Minibinder design against a Knr4/Smi1-like protein

The target, a Knr4/Smi1-like domain-containing protein from Archangiaceae (possibly one domain of it): MKIQWEPYLWTEPHPVDSQVLDQLEQQWKLKLPDLYRELVSTYQGMGPEPCAFNVGTGNDAFSVLLIVSADREKEAYSISRAHDVLSPHVPAGIFPFALTPGGEYLCFDYRNAPEQPRVVLVTAEMSIHPIADNFMSFMNSLYNG

The starting 75-residue binder: MKTAKELIEEVLAVDDVEEAAKKVAETRKEMKDNGYSPKELKDLHRAAVQKYVKSEEKEKALELIQEDLVELAKQ

A model of the two together, with the target as the first chain:
């Protein structure tokens, strides 16, 4: 399905060079999914349409990609800040990449797949819910909800 | 029952940033309690954020909107 990326944190795209993502990989000591690198480098701070995904017996929405720019790492909606908020409450190997409308985090989960993380939702209660086996499958699962 | 568009328009009419963030949180709860879709909840938050993207108060607005959402989710 073709994804349309809509403005959220800005009125226009704010792309970043791949070096920003290389630095993030070095900092976190992981390999980010290739499709995620492609999308976030162009569409950071924007949100996809369609945006709905299934979780448990219900659904939720992919609101917005967290910002990866180094000069914005302390701002609301930044990936570094989201990681700082999340990391004391979840096992190592879980890294946020996006928000839902409820302020909960879509995350990469490397715990059992260090080279190709699954996608999980981390709730406000810090429960971890499986969403998809990998990032490409997650993006392909988005629907009009 | 109001449409999501009507609820969003009510939020966008609030000029004070602290009151607007509280209105977003309250409106989200009303929408969730009344079975509005996740897409409609996203539209609410996106509209509220977009109101401030060129404002001097952008950073404050984004902080308050995000923090109020997290606090309500914990309830």
């Amino acid at each position: 399905m073709k994804i349309q990326w809509e403005p959220y944190l800005w009125t226009e795209p704010h792309p970043v060079d791949s070096q920003v993502l290389d630095q993030l990989e070095q900092q976190w000591k992981l390999k980010l999914p290739d499709l995620y690198r492609e999308l976030v480098s162009t569409y950071q701070g924007m949100g996809p349409e369609p945006c709905a995904f299934n979780v448990g017996t219900g659904n939720d929405a992919f609101s917005v990609l967290l910002i990866v720019s180094a000069d914005r790492e302390k701002e609301a909606y930044s990936i570094s800040r989201a990681h700082d908020v999340l990391s004391p409450h979840v096992p190592a190997g879980i890294f946020p990449f996006a928000l839902t409308p409820g302020g909960e985090y879509l995350c990469f989960d490397y715990r059992n797949a260090p080279e190709q993380p699954r996608v999980v939702l981390v709730t406000a209660e810090m429960s971890i819910h499986p969403i998809a086996d990998n990032f490409m499958s997650f993006m392909n699962s988005l629907y009009n909800g | 029952m109001k449409t999501a568009k009507e609820l969003i328009e009510e939020v966008l009419a609030v000029d004070d940033v602290e009151e607007a963030a509280k209105k977003v949180a309250e409106t989200r709860k009303e929408m969730k309690d009344n079975g509005y879709s996740p897409k409609e909840l996203k539209d609410l938050h996106r509209a509220a954020v977009q109101k401030y993207v060129k404002s001097e108060e952008k950073e404050k607005a984004l902080e308050l909107i995000q923090e109020d959402l997290v606090e309500l989710a914990k309830q």

The binder met the target mainly through its third and fourth helices. Helix 3 lay across target Glu6 to Thr11, Pro48 to Cys51 and Asn59 to Ser63, a surface mixing acidic side chains, nonpolar patches and accessible backbone. Helix 4 ran past target Ala76, Tyr77 and Arg81 toward Gly103.

None of these binders was made or assayed, so all structures and binding effects are predictions. Each candidate was compared with its parent, the best design up to that point.

Candidate 1. Ala20→Phe with Glu71→Tyr was predicted to be helpful, and this became the parent. Position 20, in helix 2, had no consistent contact with the target as either residue. In helix 4, Tyr71 rested against target Ala124, where the glutamate had found no lasting partner. An aromatic ring covering a small nonpolar side chain was a plausible gain, though neither substitution was tried alone.

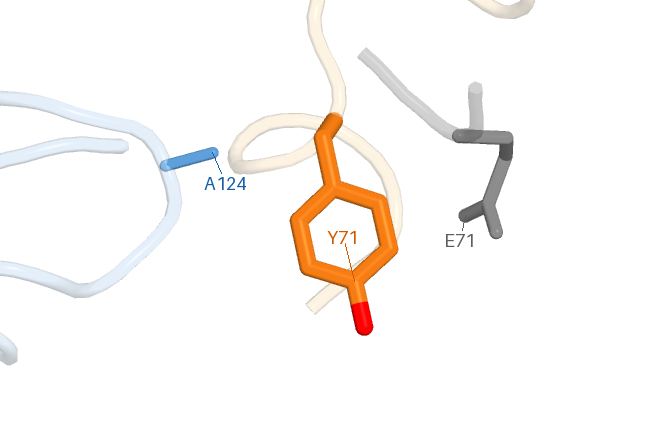
Glu71→Tyr beside target Ala124, with the old side chain in gray, the new one in orange and the target in blue. In every panel, a dashed line is a polar contact in that particular model; the text follows the consensus of the predictions, so the two can differ.

Candidate 2. With Lys42→Pro and Leu72→Gln, the modelled interface deteriorated severely, and the binder could no longer be placed reliably. Lys42, in helix 3, had formed a salt bridge with target Glu49 and hydrogen bonds to the backbone of target Pro48 and Phe62. Proline can do neither and tends to disrupt helices. Leu72, in helix 4, had lain against target His89, Tyr105 and Met126, a patch probably less suited to glutamine.

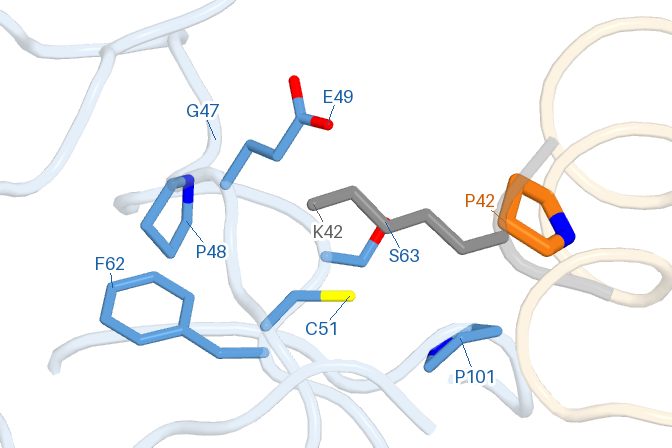
Lys42→Pro with target Pro48, Glu49, Cys51, Phe62 and Ser63.

Candidate 3. Gln66→Leu and Leu69→Tyr, both in helix 4, were expected to hurt badly. Leu66 still touched target Tyr77 but gave up glutamine's hydrogen bond to its backbone. Tyr69 added hydrogen bonds to the backbone of target Thr100 and Pro101, yet binder Glu63 lost its salt bridge with target Arg81. The local gain apparently could not offset the losses along the helix.

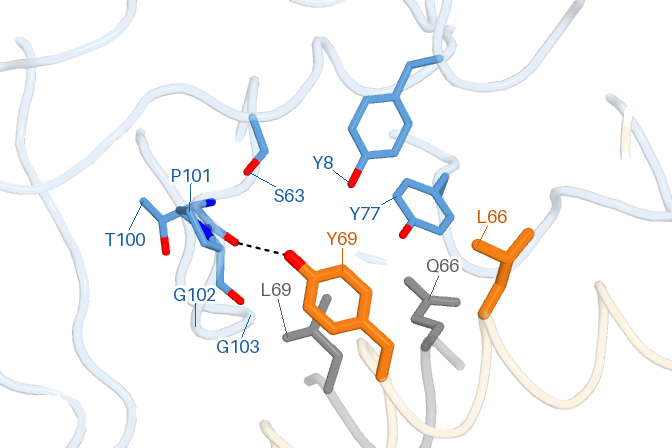
Leu69→Tyr and Gln66→Leu near target Tyr77 and Thr100 to Gly103.

Candidate 4. The pairing of Arg46→Asn and Val53→Phe was predicted to be very harmful. Asn46, in helix 3, could not keep arginine's salt bridge with target Glu6. Phe53, in the following loop, spread over target Tyr8, Leu9, Trp10 and Lys74, and the binder shifted. The missing charge or the added bulk could have been responsible.

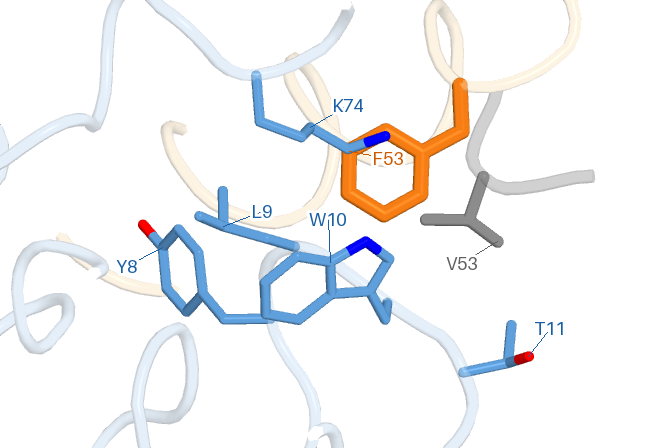
Val53→Phe among target Tyr8 to Thr11 and Lys74.

Candidate 5. The modelled interface deteriorated with Lys54→Asp and Leu62→Lys. In the loop, the short aspartate only grazed target Thr11, which lysine had lain against. In helix 4, Lys62 left target Tyr77 for Glu73, and the salt bridge to target Arg81 disappeared. Leucine was probably the better partner for that aromatic ring.

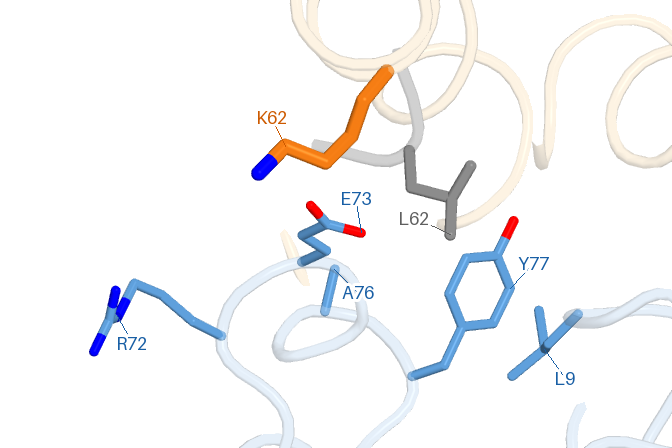
Leu62→Lys near target Glu73, Ala76 and Tyr77.

Candidate 6. Leu41→Phe plus Gln75→Leu was expected to hurt. Phe41, in helix 3, touched target Pro101 just as leucine had, and the binder's last residue lost a marginal contact with target His89. These small changes hardly explained the result, although helix 4 also lost contacts with target Leu9, Tyr77 and Arg81.

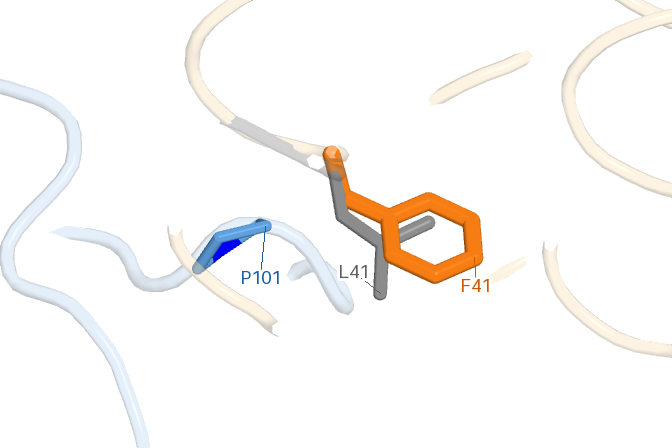
Leu41→Phe beside target Pro101.

Candidate 7. Together, Leu62→Pro and Leu72→Tyr were predicted to be harmful. Pro62 stayed against target Tyr77, but Tyr72 failed to hold leucine's place on target His89, Tyr105 and Met126. Proline may also have strained helix 4, since it lacks the backbone NH that helical hydrogen bonding needs.

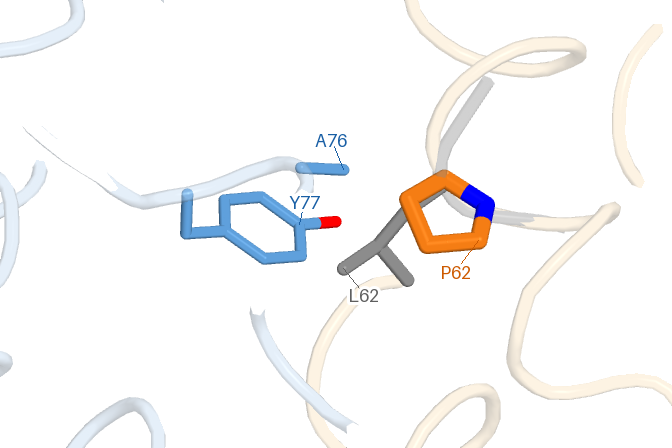
Leu62→Pro near target Ala76 and Tyr77, with the old binder laid onto the new pose.

Candidate 8. Arg46→Phe with Lys54→Gln made the modelled interface deteriorate sharply. Phe46 lay against target Pro7 and Tyr8 but offered no charge to target Glu6, while Gln54 lost hold of target Thr11. As in candidate 4, the result suggested that touching the tyrosine was no replacement for the salt bridge.

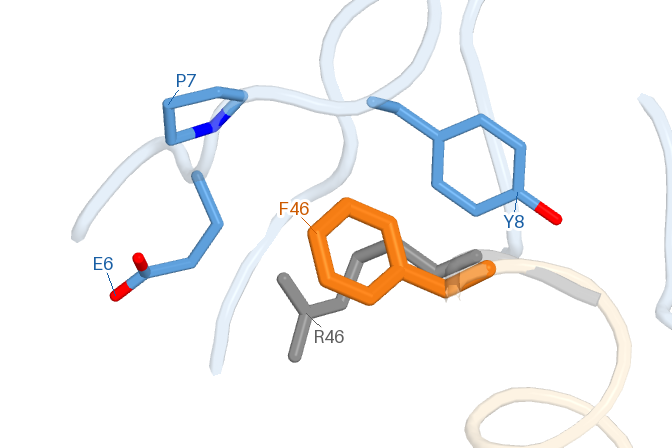
Arg46→Phe with target Glu6, Pro7 and Tyr8.

Candidate 9. Arg46→Pro and Leu69→Ala were expected to hurt considerably. The bridge to target Glu6 was again lost, and binder Lys42 no longer bonded to the backbone of target Phe62, perhaps because proline distorted helix 3. Ala69 scarcely reached target Gly102 and Gly103, which leucine had covered.

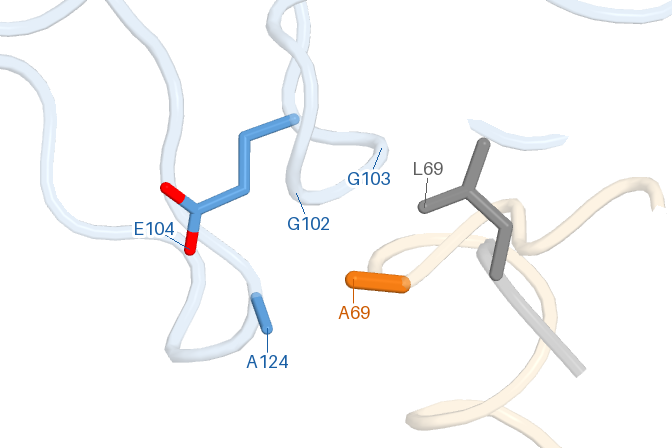
Leu69→Ala near target Gly102, Gly103, Glu104 and Ala124, with the old binder laid onto the new pose.

Candidate 10. Combining Leu62→Pro with Val70→Lys was predicted to be highly harmful. The binder moved, and neither new residue kept a stable contact. Val70, in helix 4, had sat against target Leu99 and Tyr105. The same proline cost less in candidate 7, hinting that a charge was poorly tolerated at this hydrophobic patch.

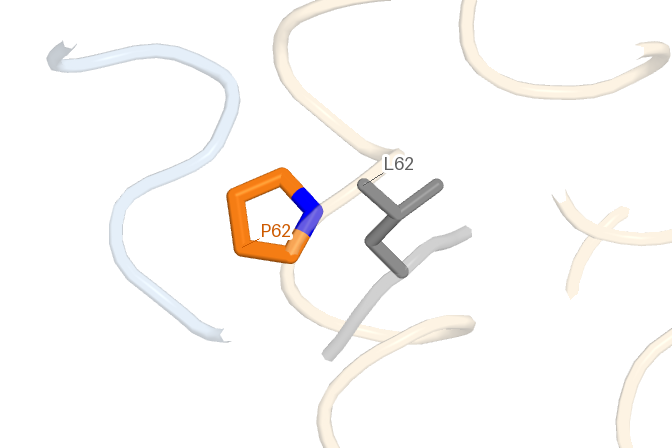
Leu62→Pro with the old binder laid onto the new pose and no target residue near enough to draw.

Candidate 11. Under Gln50→Thr and Gln66→Met, the modelled interface deteriorated greatly. Gln50, in helix 3, had hydrogen-bonded to the backbone of target Tyr8 and Trp10, whereas the shorter threonine only brushed Tyr8. Met66 added contact with target Leu99 but lost the bond to the backbone of target Tyr77. Both glutamines had probably mattered for their polar tips.

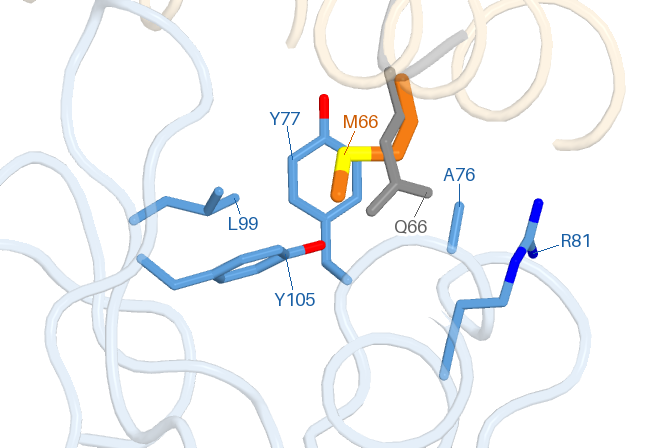
Gln66→Met among target Ala76, Tyr77, Arg81, Leu99 and Tyr105.

Candidate 12. Lys42→Thr alongside Glu63→Lys was expected to hurt. Thr42 hydrogen-bonded to target Ser63 but reached neither target Glu49 nor the backbone groups that lysine had bound. In helix 4, Lys63 replaced the acidic partner of target Arg81 with a like charge and made no lasting contact. Either lost salt bridge could have contributed.

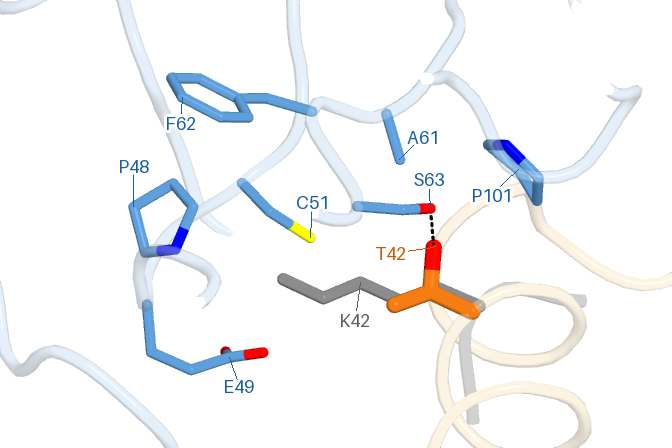
Lys42→Thr with target Pro48, Glu49, Phe62 and Ser63.

Candidate 13. Leu41→Trp and His45→Phe, a turn apart in helix 3, were predicted to be strongly harmful. Both rings touched target Pro101, and Trp41 also reached target Asp60. However, binder Lys42 lost its side-on contact with target Phe62, and binder Gln50 left target Pro7. The extra bulk may have unseated the helix.

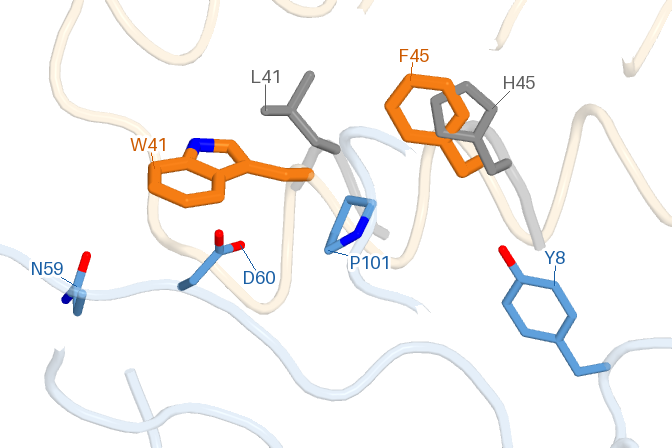
Leu41→Trp and His45→Phe near target Tyr8, Asn59, Asp60 and Pro101.

Candidate 14. With Arg28→Gln and Lys54→Tyr, the modelled interface improved, and this became the new parent. Gln28, in helix 2, settled against target Pro101, which arginine had only skimmed. Tyr54 kept the contact with target Thr11 and added a hydrogen bond, a fitting use of a ring that carries a hydroxyl. The binder also shifted, and its Lys32 formed a salt bridge with target Asp60. The credit could not be divided between the substitutions.

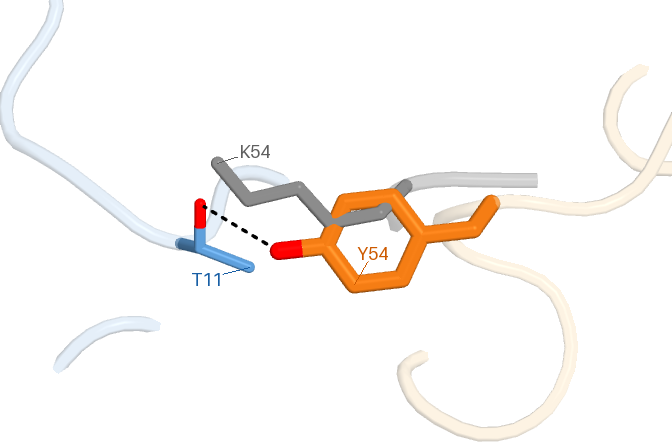
Lys54→Tyr beside target Thr11.

Candidate 15. Lys42→Phe with His45→Leu was expected to hurt severely, and no trustworthy binding arrangement emerged. In the parent, Lys42 still bound target Glu49 and the nearby backbone, while His45 now hydrogen-bonded to target Tyr8. Neither hydrophobic replacement could supply those polar interactions.

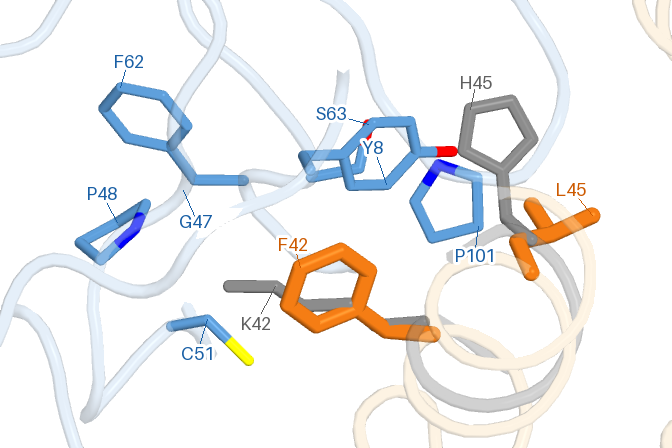
Lys42→Phe and His45→Leu with target Tyr8, Pro48, Phe62, Ser63 and Pro101.

Candidate 16. The modelled interface deteriorated steeply after Lys32→Arg and Lys42→Leu. Despite keeping its charge, Arg32 in helix 2 lost the bridge to target Asp60. Leu42 preserved contact with target Cys51 and Ser63 but none of lysine's polar bonds, suggesting that this site needed the amine as well as the hydrocarbon stem.

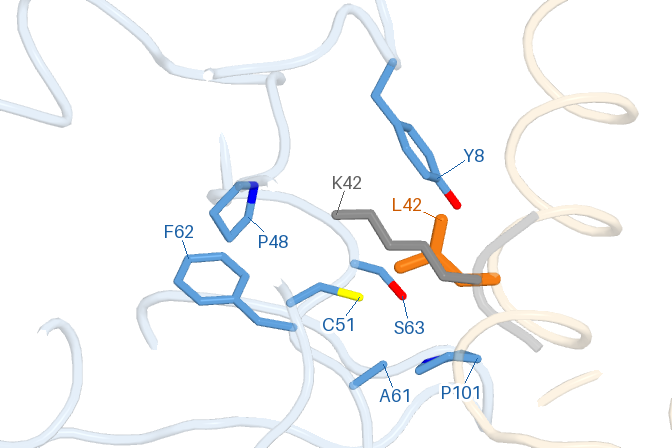
Lys42→Leu among target Pro48, Cys51, Phe62 and Ser63.

Candidate 17. Pro38→His plus Glu59→Tyr was predicted to be harmful. His38, early in helix 3, gained a hydrogen bond to target Asn59 but lost proline's contacts with target Ala52 and Gly145. Tyr59, in helix 4, gave up a salt bridge with target Arg72. The bridges to target Asp60 and Glu73 also went, and the new contacts apparently fell short of compensating.

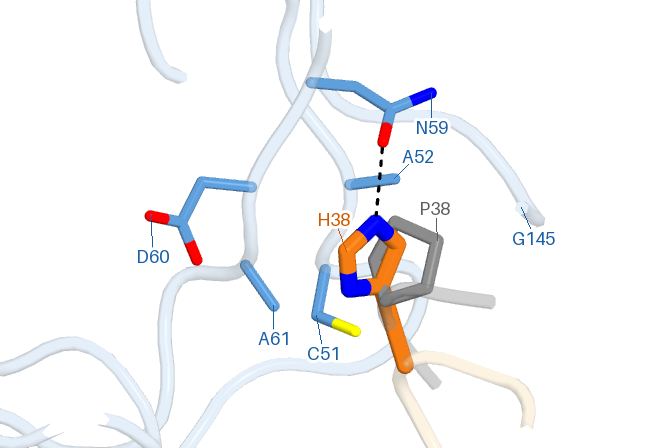
Pro38→His with target Ala52, Asn59, Asp60, Ala61 and Gly145.

Candidate 18. Leu62→Ile and Leu69→Pro were expected to hurt a great deal. Ile62 stayed against target Tyr77, trading contact with target Lys74 for Ala76, while Pro69 came away from target Gly102 and Gly103. A proline within helix 4 seemed the likelier cause, though the substitutions were not separated.

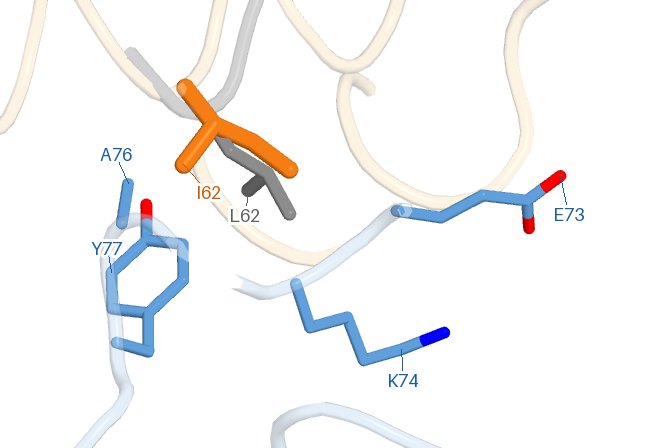
Leu62→Ile near target Glu73, Lys74, Ala76 and Tyr77.

Candidate 19. Lys58→Thr with Leu69→Gln was predicted to be harmless but no advance, so the parent stayed. Thr58, in helix 4, still touched target Glu73, losing both the salt bridge to it and a like-charge encounter with target Lys74. Gln69 kept contact with target Gly102 and hydrogen-bonded to the backbone of target Pro101. Gains and losses may have cancelled.

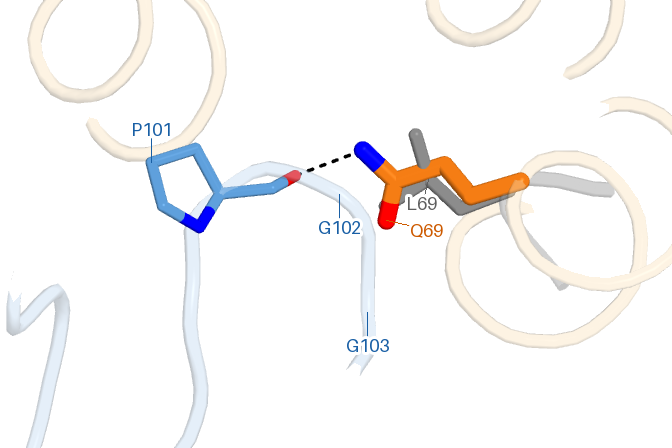
Leu69→Gln beside target Pro101, Gly102 and Gly103.

The best design was candidate 14, which carried Ala20→Phe, Arg28→Gln, Lys54→Tyr and Glu71→Tyr. Its interface was modelled with confidence and improved on the start, although Tyr71 no longer showed a steady contact with target Ala124.

Its sequence: MKTAKELIEEVLAVDDVEEFAKKVAETQKEMKDNGYSPKELKDLHRAAVQKYVYSEEKEKALELIQEDLVYLAKQ

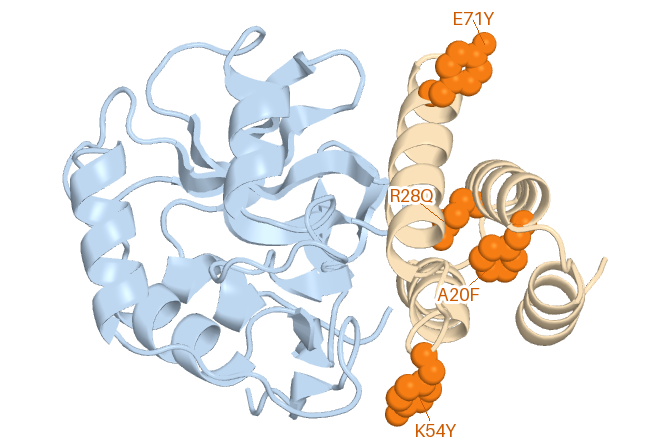
The final complex, with the target in pale blue, the binder in pale orange and the side chains that differ from the start as orange spheres.

Because substitutions came in pairs, the preferences at single positions remained inferences. Above all, the predictions favored long, positively charged side chains on helix 3: Lys42 for target Glu49 and the backbone of Pro48 and Phe62, and Arg46 for target Glu6. Around these they favored a compact Pro38, a modestly sized Leu41, and hydrogen bonds from His45 and Gln50 to the target's Pro7–Tyr8 stretch. Tyr54 suited target Thr11, with Gln28 and Lys32 meeting target Pro101 and Asp60 at the other end.

On helix 4, the predictions favored glutamates at 59 and 63 for target Arg72 and Arg81, leucine at 62 for target Tyr77, and glutamine at 66 for target backbone. A medium-sized leucine or glutamine at 69 fitted the target's glycine turn, and the nonpolar Val70 and Leu72 appeared worth keeping. They disfavored new prolines within the helices, larger rings at 41, and exchanging a salt bridge or backbone hydrogen bond for hydrophobic contact alone.